Target, a homeodomain-like protein from Emiliania huxleyi: KEWSPHEDELIRRGVEQLGCRWRVIAAQLPGRSDDAVRNRWSRLQDTAKSRTGGRDGGERSSWTRAEDDVIVQGVSELGHKWFEIARRLPGRTDHAIRNRW

Starting nanobody, numbered sequentially along the chain: EVQLQASGGGLVQPGGSLRLSCAASGIELLLNTMSWYRQAPGKQREVVATIKGSGITEYQDSVEGRFTISRDMAKNTVYLQMNSLKPEDTAVYFCNARPIFRPGVQYWGQGTQVTVSS

Modelled complex:
């Protein structure tokens, strides 16, 4: 079952105001266990860390037009040299660029 | 029905102490962010101290080090210990509860007057 923005907001409020009281937070989320809430919080933190400039080697779910343009121009200039093209795109890995292509 | 009954106000000399109590019914302290507010004549109501469900506290700069918010879960009561009182602390003090999981909802108690005067 997909997590809604409302559920994510309740988790954030719960952690901010209660700390890591997963059973208390989960009691406010019909259909969600304390383990599911704890795991969702962990993923929300990982996503926030990635957005604030932590290094990661994974793919991102949203690509901008500017990034796509860099890939197209990079392939035009360098061919399929994904490591070299990645140097032009901070925060994207060569694997992510190849997959986007 | 939610009720917040504040008490413990009074007249004290500068440098004195008072302890305010807020007896709550109809809510659980664990599930509410509890705060003390104050309102001086002609001024807007302002937050003085807050205790989160976790027990973490926050204070207005002007009272930090002098005021302590605490709670007794068994008595469902929140306290504000006010030490080293100054004339500028003179105000009506209000207890406030905000349910953690119902954003936008809050409850107010009746105020209790604190007067600091020589």
């Amino acid at each position: 079952k997909e997590w809604s923005p409302h559920e994510d907001e309740l988790i954030r409020r719960g952690v901010e105001q209660l700390g890591c009281r997963w059973r208390v937070i989960a009691a406010q989320l019909p259909g969600r266990s304390d383990d599911a809430v704890r795991n969702r919080w962990s993923r929300l933190q990982d996503t926030a860390k990635s957005r604030t400039g932590g290094r990661d080697g994974g793919e991102r779910s949203s690509w901008t037009r500017a990034e796509d343009d860099v890939i197209v121009q990079g392939v035009s200039e360098l061919g399929h040299k994904w490591f070299e093209i990645a140097r032009r795109l901070p925060g994207r890995t060569d694997h992510a660029i190849r997959n986007r292509w | 029905e939610v009720q917040l009954q504040a008490s413990g106000g009074g007249l004290v000399q500068p440098g004195g102490s008072l302890r305010l109590s807020c007896a709550a019914s109809g809510i659980e302290l664990l599930l509410n962010t509890m705060s003390w507010y104050r309102q001086a004549p002609g001024k807007q109501r302002e937050v003085v101290a807050t205790i989160k469900g976790s027990g973490i506290t926050e204070y207005q700069d002007s009272v930090e080090g002098r005021f302590t918010i605490s709670r007794d879960m068994a008595k469902n009561t929140v306290y504000l210990q006010m030490n080293s009182l100054k004339p500028e602390d003179t105000a009506v003090y209000f207890c406030n509860a905000r349910p953690i999981f119902r954003p936008g909802v809050q409850y107010w108690g009746q105020g209790t007057q604190v007067t600091v005067s020589s």

Nothing here has been assayed: all structures and effects on binding are a model's predictions.

## Mutant 1

G53N with I100Y underperforms the starting design in silico by a wide margin. In the parent, G53 in CDR2 hydrogen-bonds backbone to backbone with target Q17, while I100 in CDR3 lies against target R13, Q17 and L18. The mutant has no reliable pose. Either larger side chain could crowd this patch.

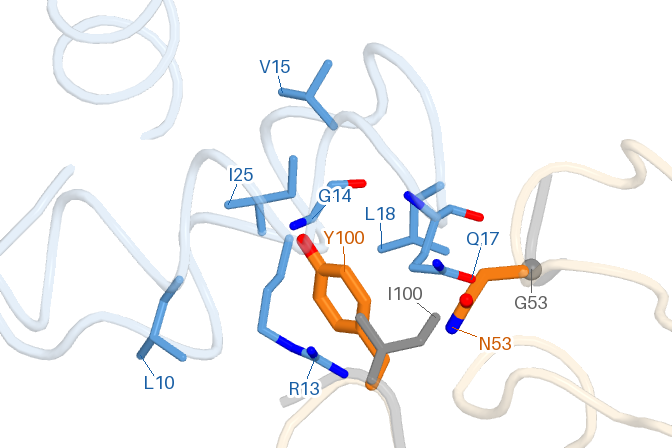
I100Y and G53N laid onto the parent's pose near target R13, Q17 and L18, with old side chains gray, new ones orange and target residues blue. Each close-up shows one of several predicted models, with close polar atoms joined by dashes; the text goes by what most predictions agree on, which may be fewer bonds.

## Mutant 2

S54P reduces predicted binding. S54 in CDR2 touches target L18 and shares a backbone hydrogen bond with target Q17. The mutant cannot be placed with confidence, possibly because proline lacks an amide hydrogen and restricts the loop's shape.

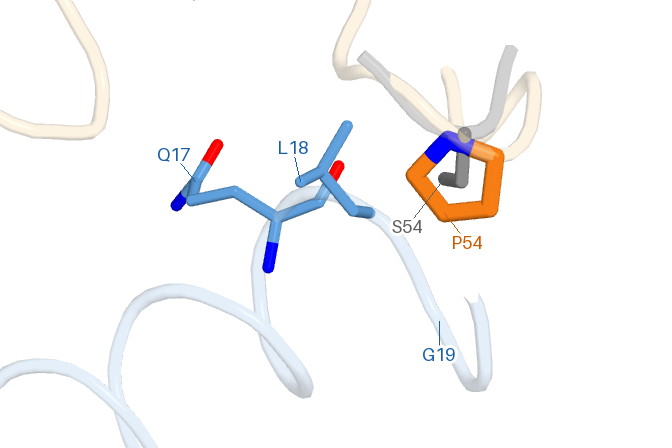
S54P laid onto the parent's pose beside target Q17, L18 and G19.

## Mutant 3

L30I plus L31F, both in CDR1, gives a predicted loss. The parent's L30 rests on target L18 and R21, and L31 grazes target V24. Both replacements remain hydrophobic, so shape may matter, but the uncertain pose leaves the cause open.

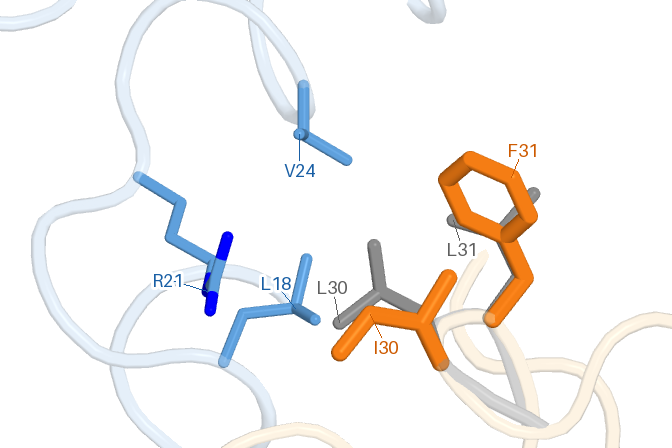
L30I and L31F laid onto the parent's pose near target L18, R21 and V24.

## Mutant 4

L30Q with S54N is expected to reduce affinity. Both original residues touch target L18, a nonpolar surface that polar amides may suit poorly. No dependable pose emerges, and the two effects cannot be separated.

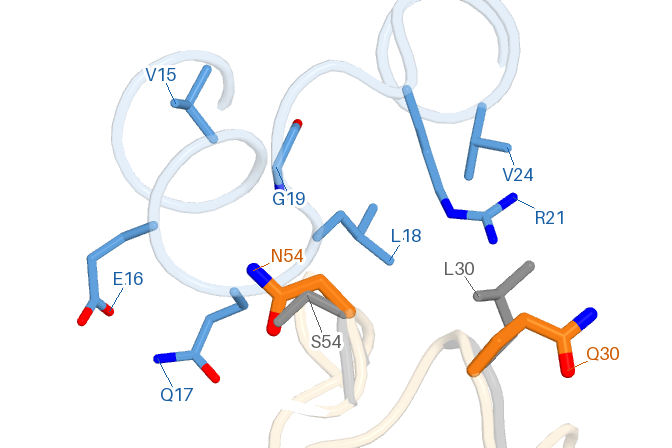
L30Q and S54N laid onto the parent's pose around target Q17, L18 and R21.

## Mutant 5

For S54G with F101L, predicted binding is greatly reduced. The ring of F101 in CDR3 spans target L10, G14, L18, I25 and Q28, and leucine may underfill that largely nonpolar patch. With no clear pose and the serine side chain also gone, this remains an inference.

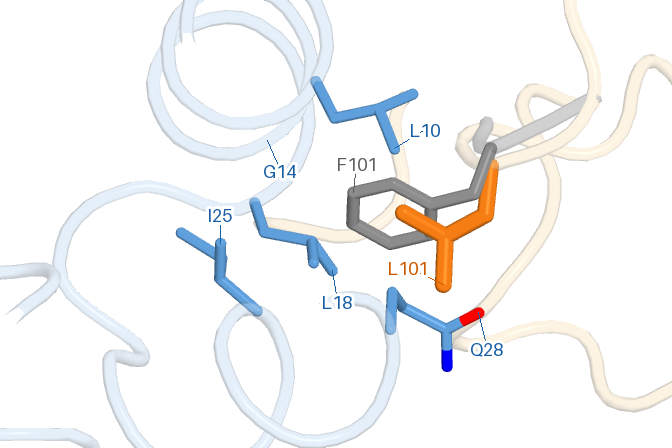
F101L laid onto the parent's pose among target L10, G14, L18, I25 and Q28.

## Mutant 6

P103I in CDR3 outperforms the parent in silico. Proline meets only target R13, whereas isoleucine also reaches target E9 and L10. The binder's P99 backbone gains a hydrogen bond to R13 as well. Wider coverage of this helix, perhaps with a less constrained loop, probably accounts for the gain. This mutant becomes the parent.

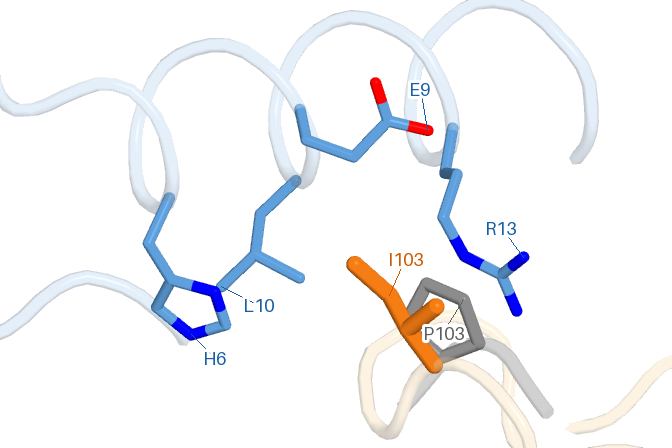
P103I beside target H6, E9, L10 and R13, with the old binder laid onto the new pose.

## Mutant 7

L30I alone produces a large predicted loss. In the current parent, L30 nestles against target L18 and V24. Isoleucine only brushes target L18 and R21, and the pose moves. The residues are isomers, so branching nearer the backbone likely spoils the fit. The parent keeps P103I as its only replacement.

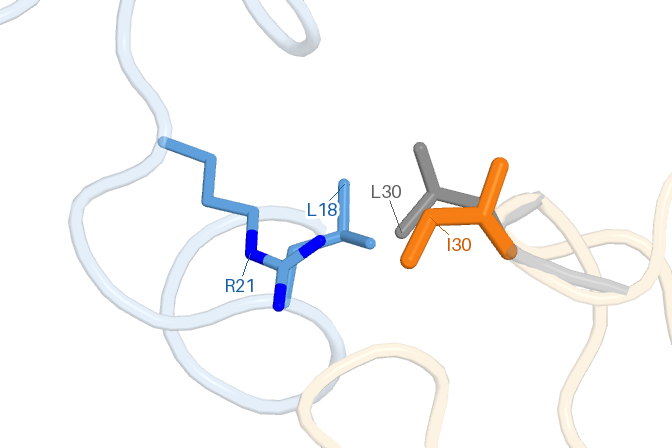
L30I near target L18 and R21, with the old binder laid onto the new pose.

## Mutant 8

L31A is expected to reduce affinity sharply. L31 makes only glancing contact with target V24 and Q28, yet shortening it leaves no trustworthy pose. Those contacts hardly explain so large an effect; the leucine may help shape CDR1.

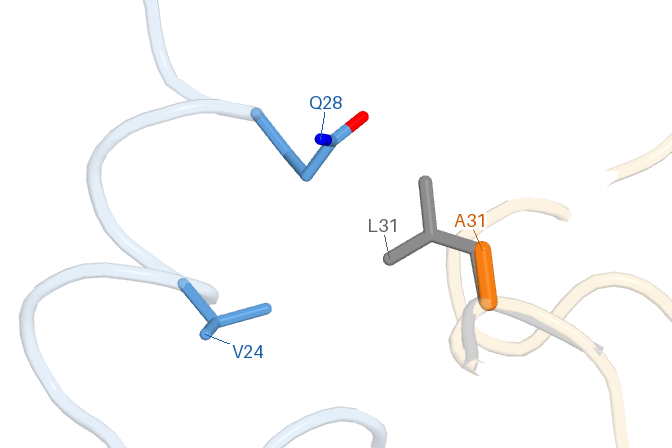
L31A laid onto the parent's pose near target V24 and Q28.

## Mutant 9

With T33S and Q106V, predicted binding is improved. T33 in CDR1 hydrogen-bonds to target Q17, which serine only skims, but the binder's G53 backbone gains a hydrogen bond to that residue. Position 106 in CDR3 has no consistent target contact before or after. The contacts do not clearly explain the gain, and neither replacement can be credited alone. Both join P103I in the parent.

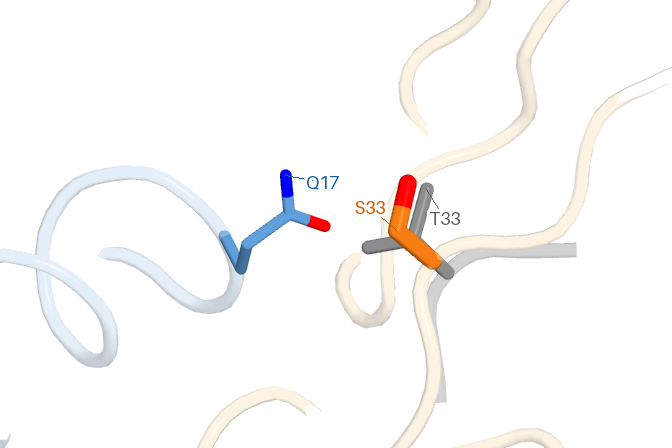
T33S beside target Q17.

## Mutant 10

L31W with P99E underperforms in silico. Tryptophan lies against target L18 and V24, but the binder's L30 loses L18, as though displaced. E99 keeps the backbone hydrogen bond to target R13. Elsewhere, binder S33 bonds to target Q17 and binder I103 reaches target H6, while binder R98 comes close to the like-charged R13. Repulsion and the weakened L30 fit may outweigh the additions, and the parent stands.

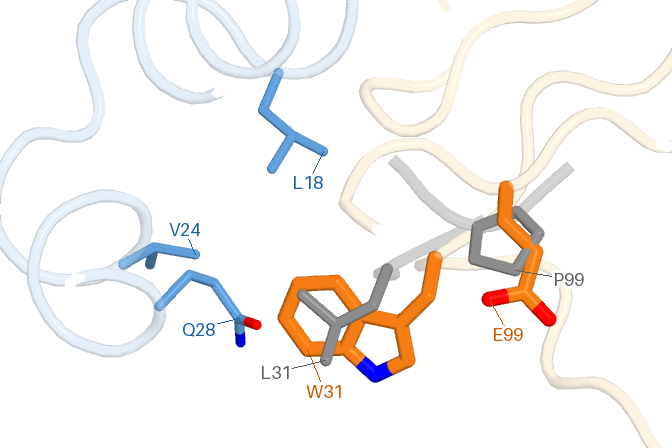
L31W and P99E, with target L18, V24 and Q28.

## Mutant 11

A large predicted loss follows K52R with I100F. K52 in CDR2 forms a salt bridge with target E16 and leans on target Q17, while I100 fits against target R13, Q17 and L18. Charge and hydrophobicity are conserved, so extra bulk at either position is a plausible cause, though the mutant's placement is too uncertain to tell.

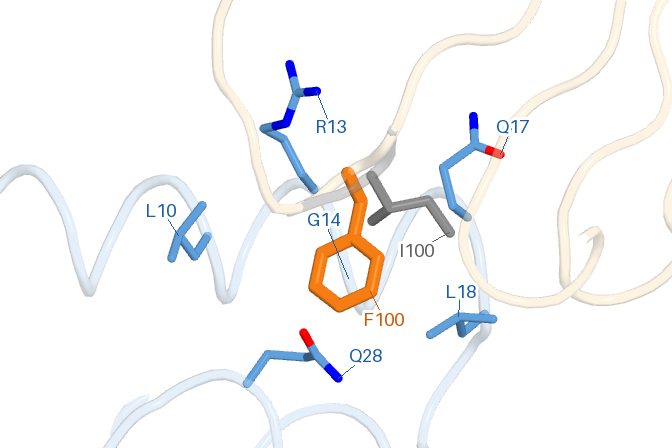
I100F laid onto the parent's pose near target R13, Q17 and L18.

## Mutant 12

L31Y plus I103L strongly reduces predicted binding. Tyrosine settles against target V24, where leucine only brushed V24 and Q28. L103 retains target E9, L10 and R13 and adds H6. The interface looks no poorer, so the contacts do not account for the result.

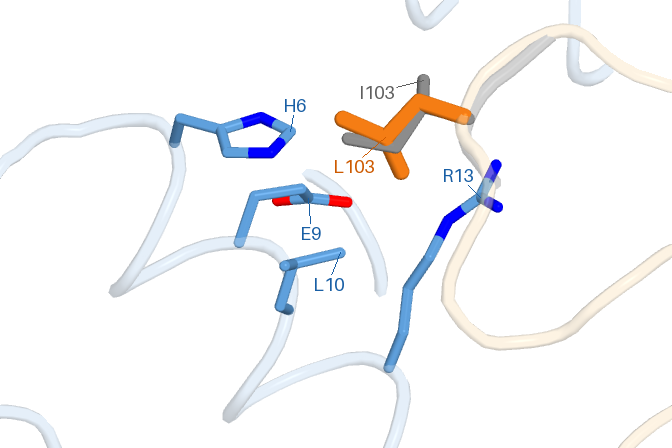
I103L beside target H6, E9, L10 and R13, with the old binder laid onto the new pose.

## Mutant 13

S54G with R102Q is expected to enhance affinity. Glycine keeps the backbone-to-backbone bond with target Q17 but gives up serine's side-chain bond to Q17 and its contact with target L18. Binder G53 loses its own bond to the Q17 backbone, and binder L30 gains contact with target V24. Position 102 in CDR3 grazes target R13 before and after, so removing its positive charge may ease repulsion, although the pair is not separated. Both replacements enter the parent.

S54G is evidently tolerated here, which points toward F101L as the problem in mutant 5.

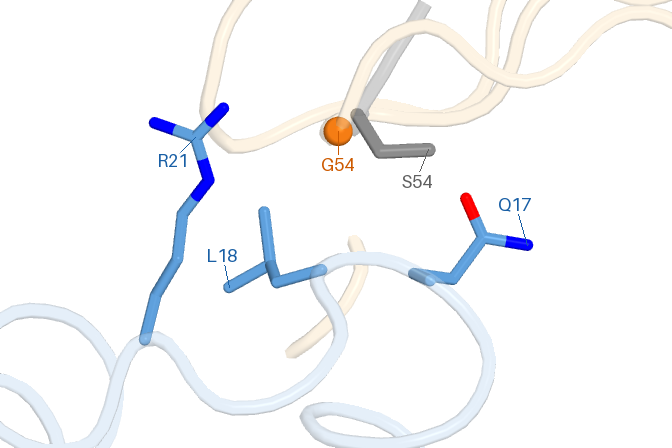
S54G near target Q17, L18 and R21.

## Mutant 14

P99A with I100T falls far behind the parent in silico. The binder shifts, and both positions lose their backbone hydrogen bonds to target R13. T100 meets target Q28 instead of R13, Q17 and L18. The binder's K52 salt bridge to target E16 and G53 bond to target Q17 also disappear. Losing proline's rigidity and isoleucine's nonpolar bulk together may unseat CDR3.

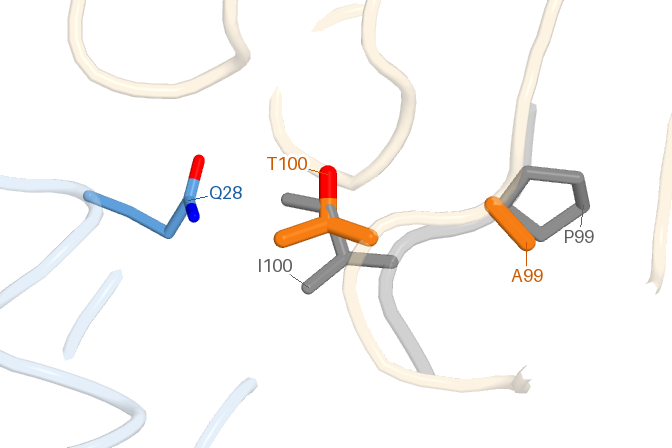
I100T and P99A, with target Q28 and the old binder laid onto the new pose.

## Mutant 15

E58R with I100T brings a large predicted loss. Position 58 in CDR2, previously without a stable contact, reaches target F83 in an altered pose. T100 retains target R13 and Q17 but not L18, and the binder's G53 and P99 backbones lose their bonds to Q17 and R13, respectively. Threonine may be too small and polar here, though the charge reversal could contribute.

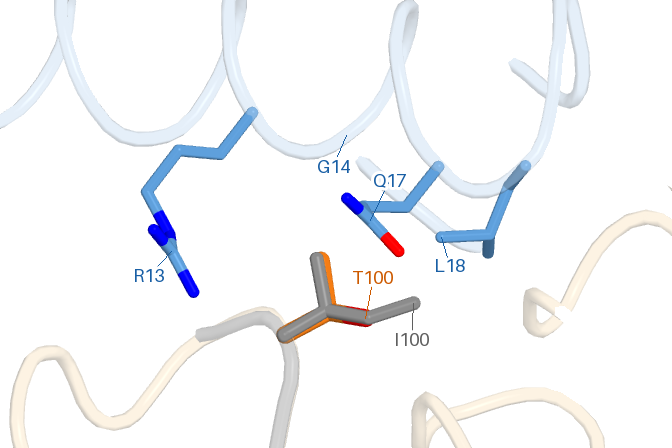
I100T near target R13, Q17 and L18, with the old binder laid onto the new pose.

## Mutant 16

Predicted binding drops steeply with L30I and I100T. I30 loses target V24 and only skims target L18 and R21. T100 hydrogen-bonds to target Q17 but again misses L18, and binder G53 loses its bond to Q17. In the displaced pose, binder V47 meets target E84 and binder E58 forms a salt bridge with target R87. These additions apparently cannot offset poorer coverage of L18. L30I already gives a large loss alone, so threonine's share is unclear.

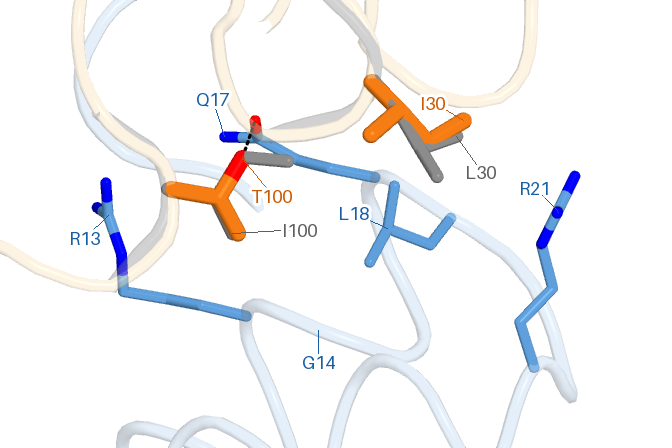
I100T and L30I near target R13, Q17, L18 and R21, with the old binder laid onto the new pose.

## Final design

The best design overall is mutant 13, carrying T33S, S54G, R102Q, P103I and Q106V. It far outperforms the starting nanobody in silico, and its predicted interface is moderately confident.

Final sequence: EVQLQASGGGLVQPGGSLRLSCAASGIELLLNSMSWYRQAPGKQREVVATIKGGGITEYQDSVEGRFTISRDMAKNTVYLQMNSLKPEDTAVYFCNARPIFQIGVVYWGQGTQVTVSS

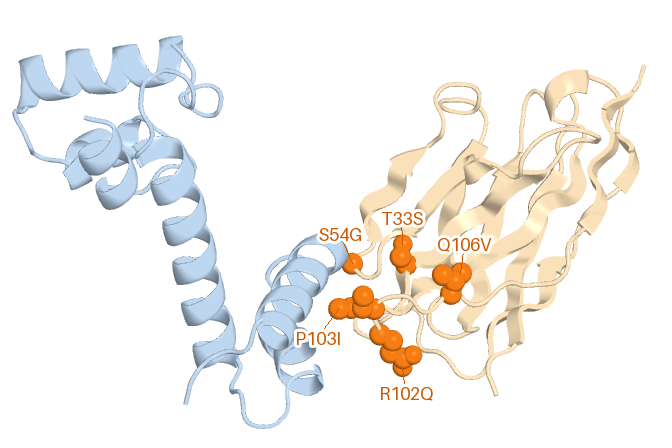
The final complex, with the target pale blue, the binder pale orange and side chains that differ from the start as orange spheres.

## What the target wants

The predictions favor closely fitted hydrophobic side chains on the target's N-terminal helices: binder L30 against L18 and V24, I100 against R13, Q17 and L18, F101 across L10, G14, L18, I25 and Q28, and I103 over E9, L10 and R13. Polar anchoring comes from binder K52 pairing with target E16, the G53 and G54 backbones bonding to target Q17, and the P99 and I100 backbones bonding to target R13. A neutral residue at binder position 102 may also help beside R13.

Among single replacements, the predictions disfavor isoleucine at binder position 30, alanine at 31 and proline at 54. Aromatics at 31 or 100, threonine at 100 and leucine at 101 also look unfavorable, though each appears only alongside another change. Shape seems to matter as much as hydrophobicity, and extra contacts bring no predicted benefit when the central fit around target R13, Q17 and L18 is disturbed.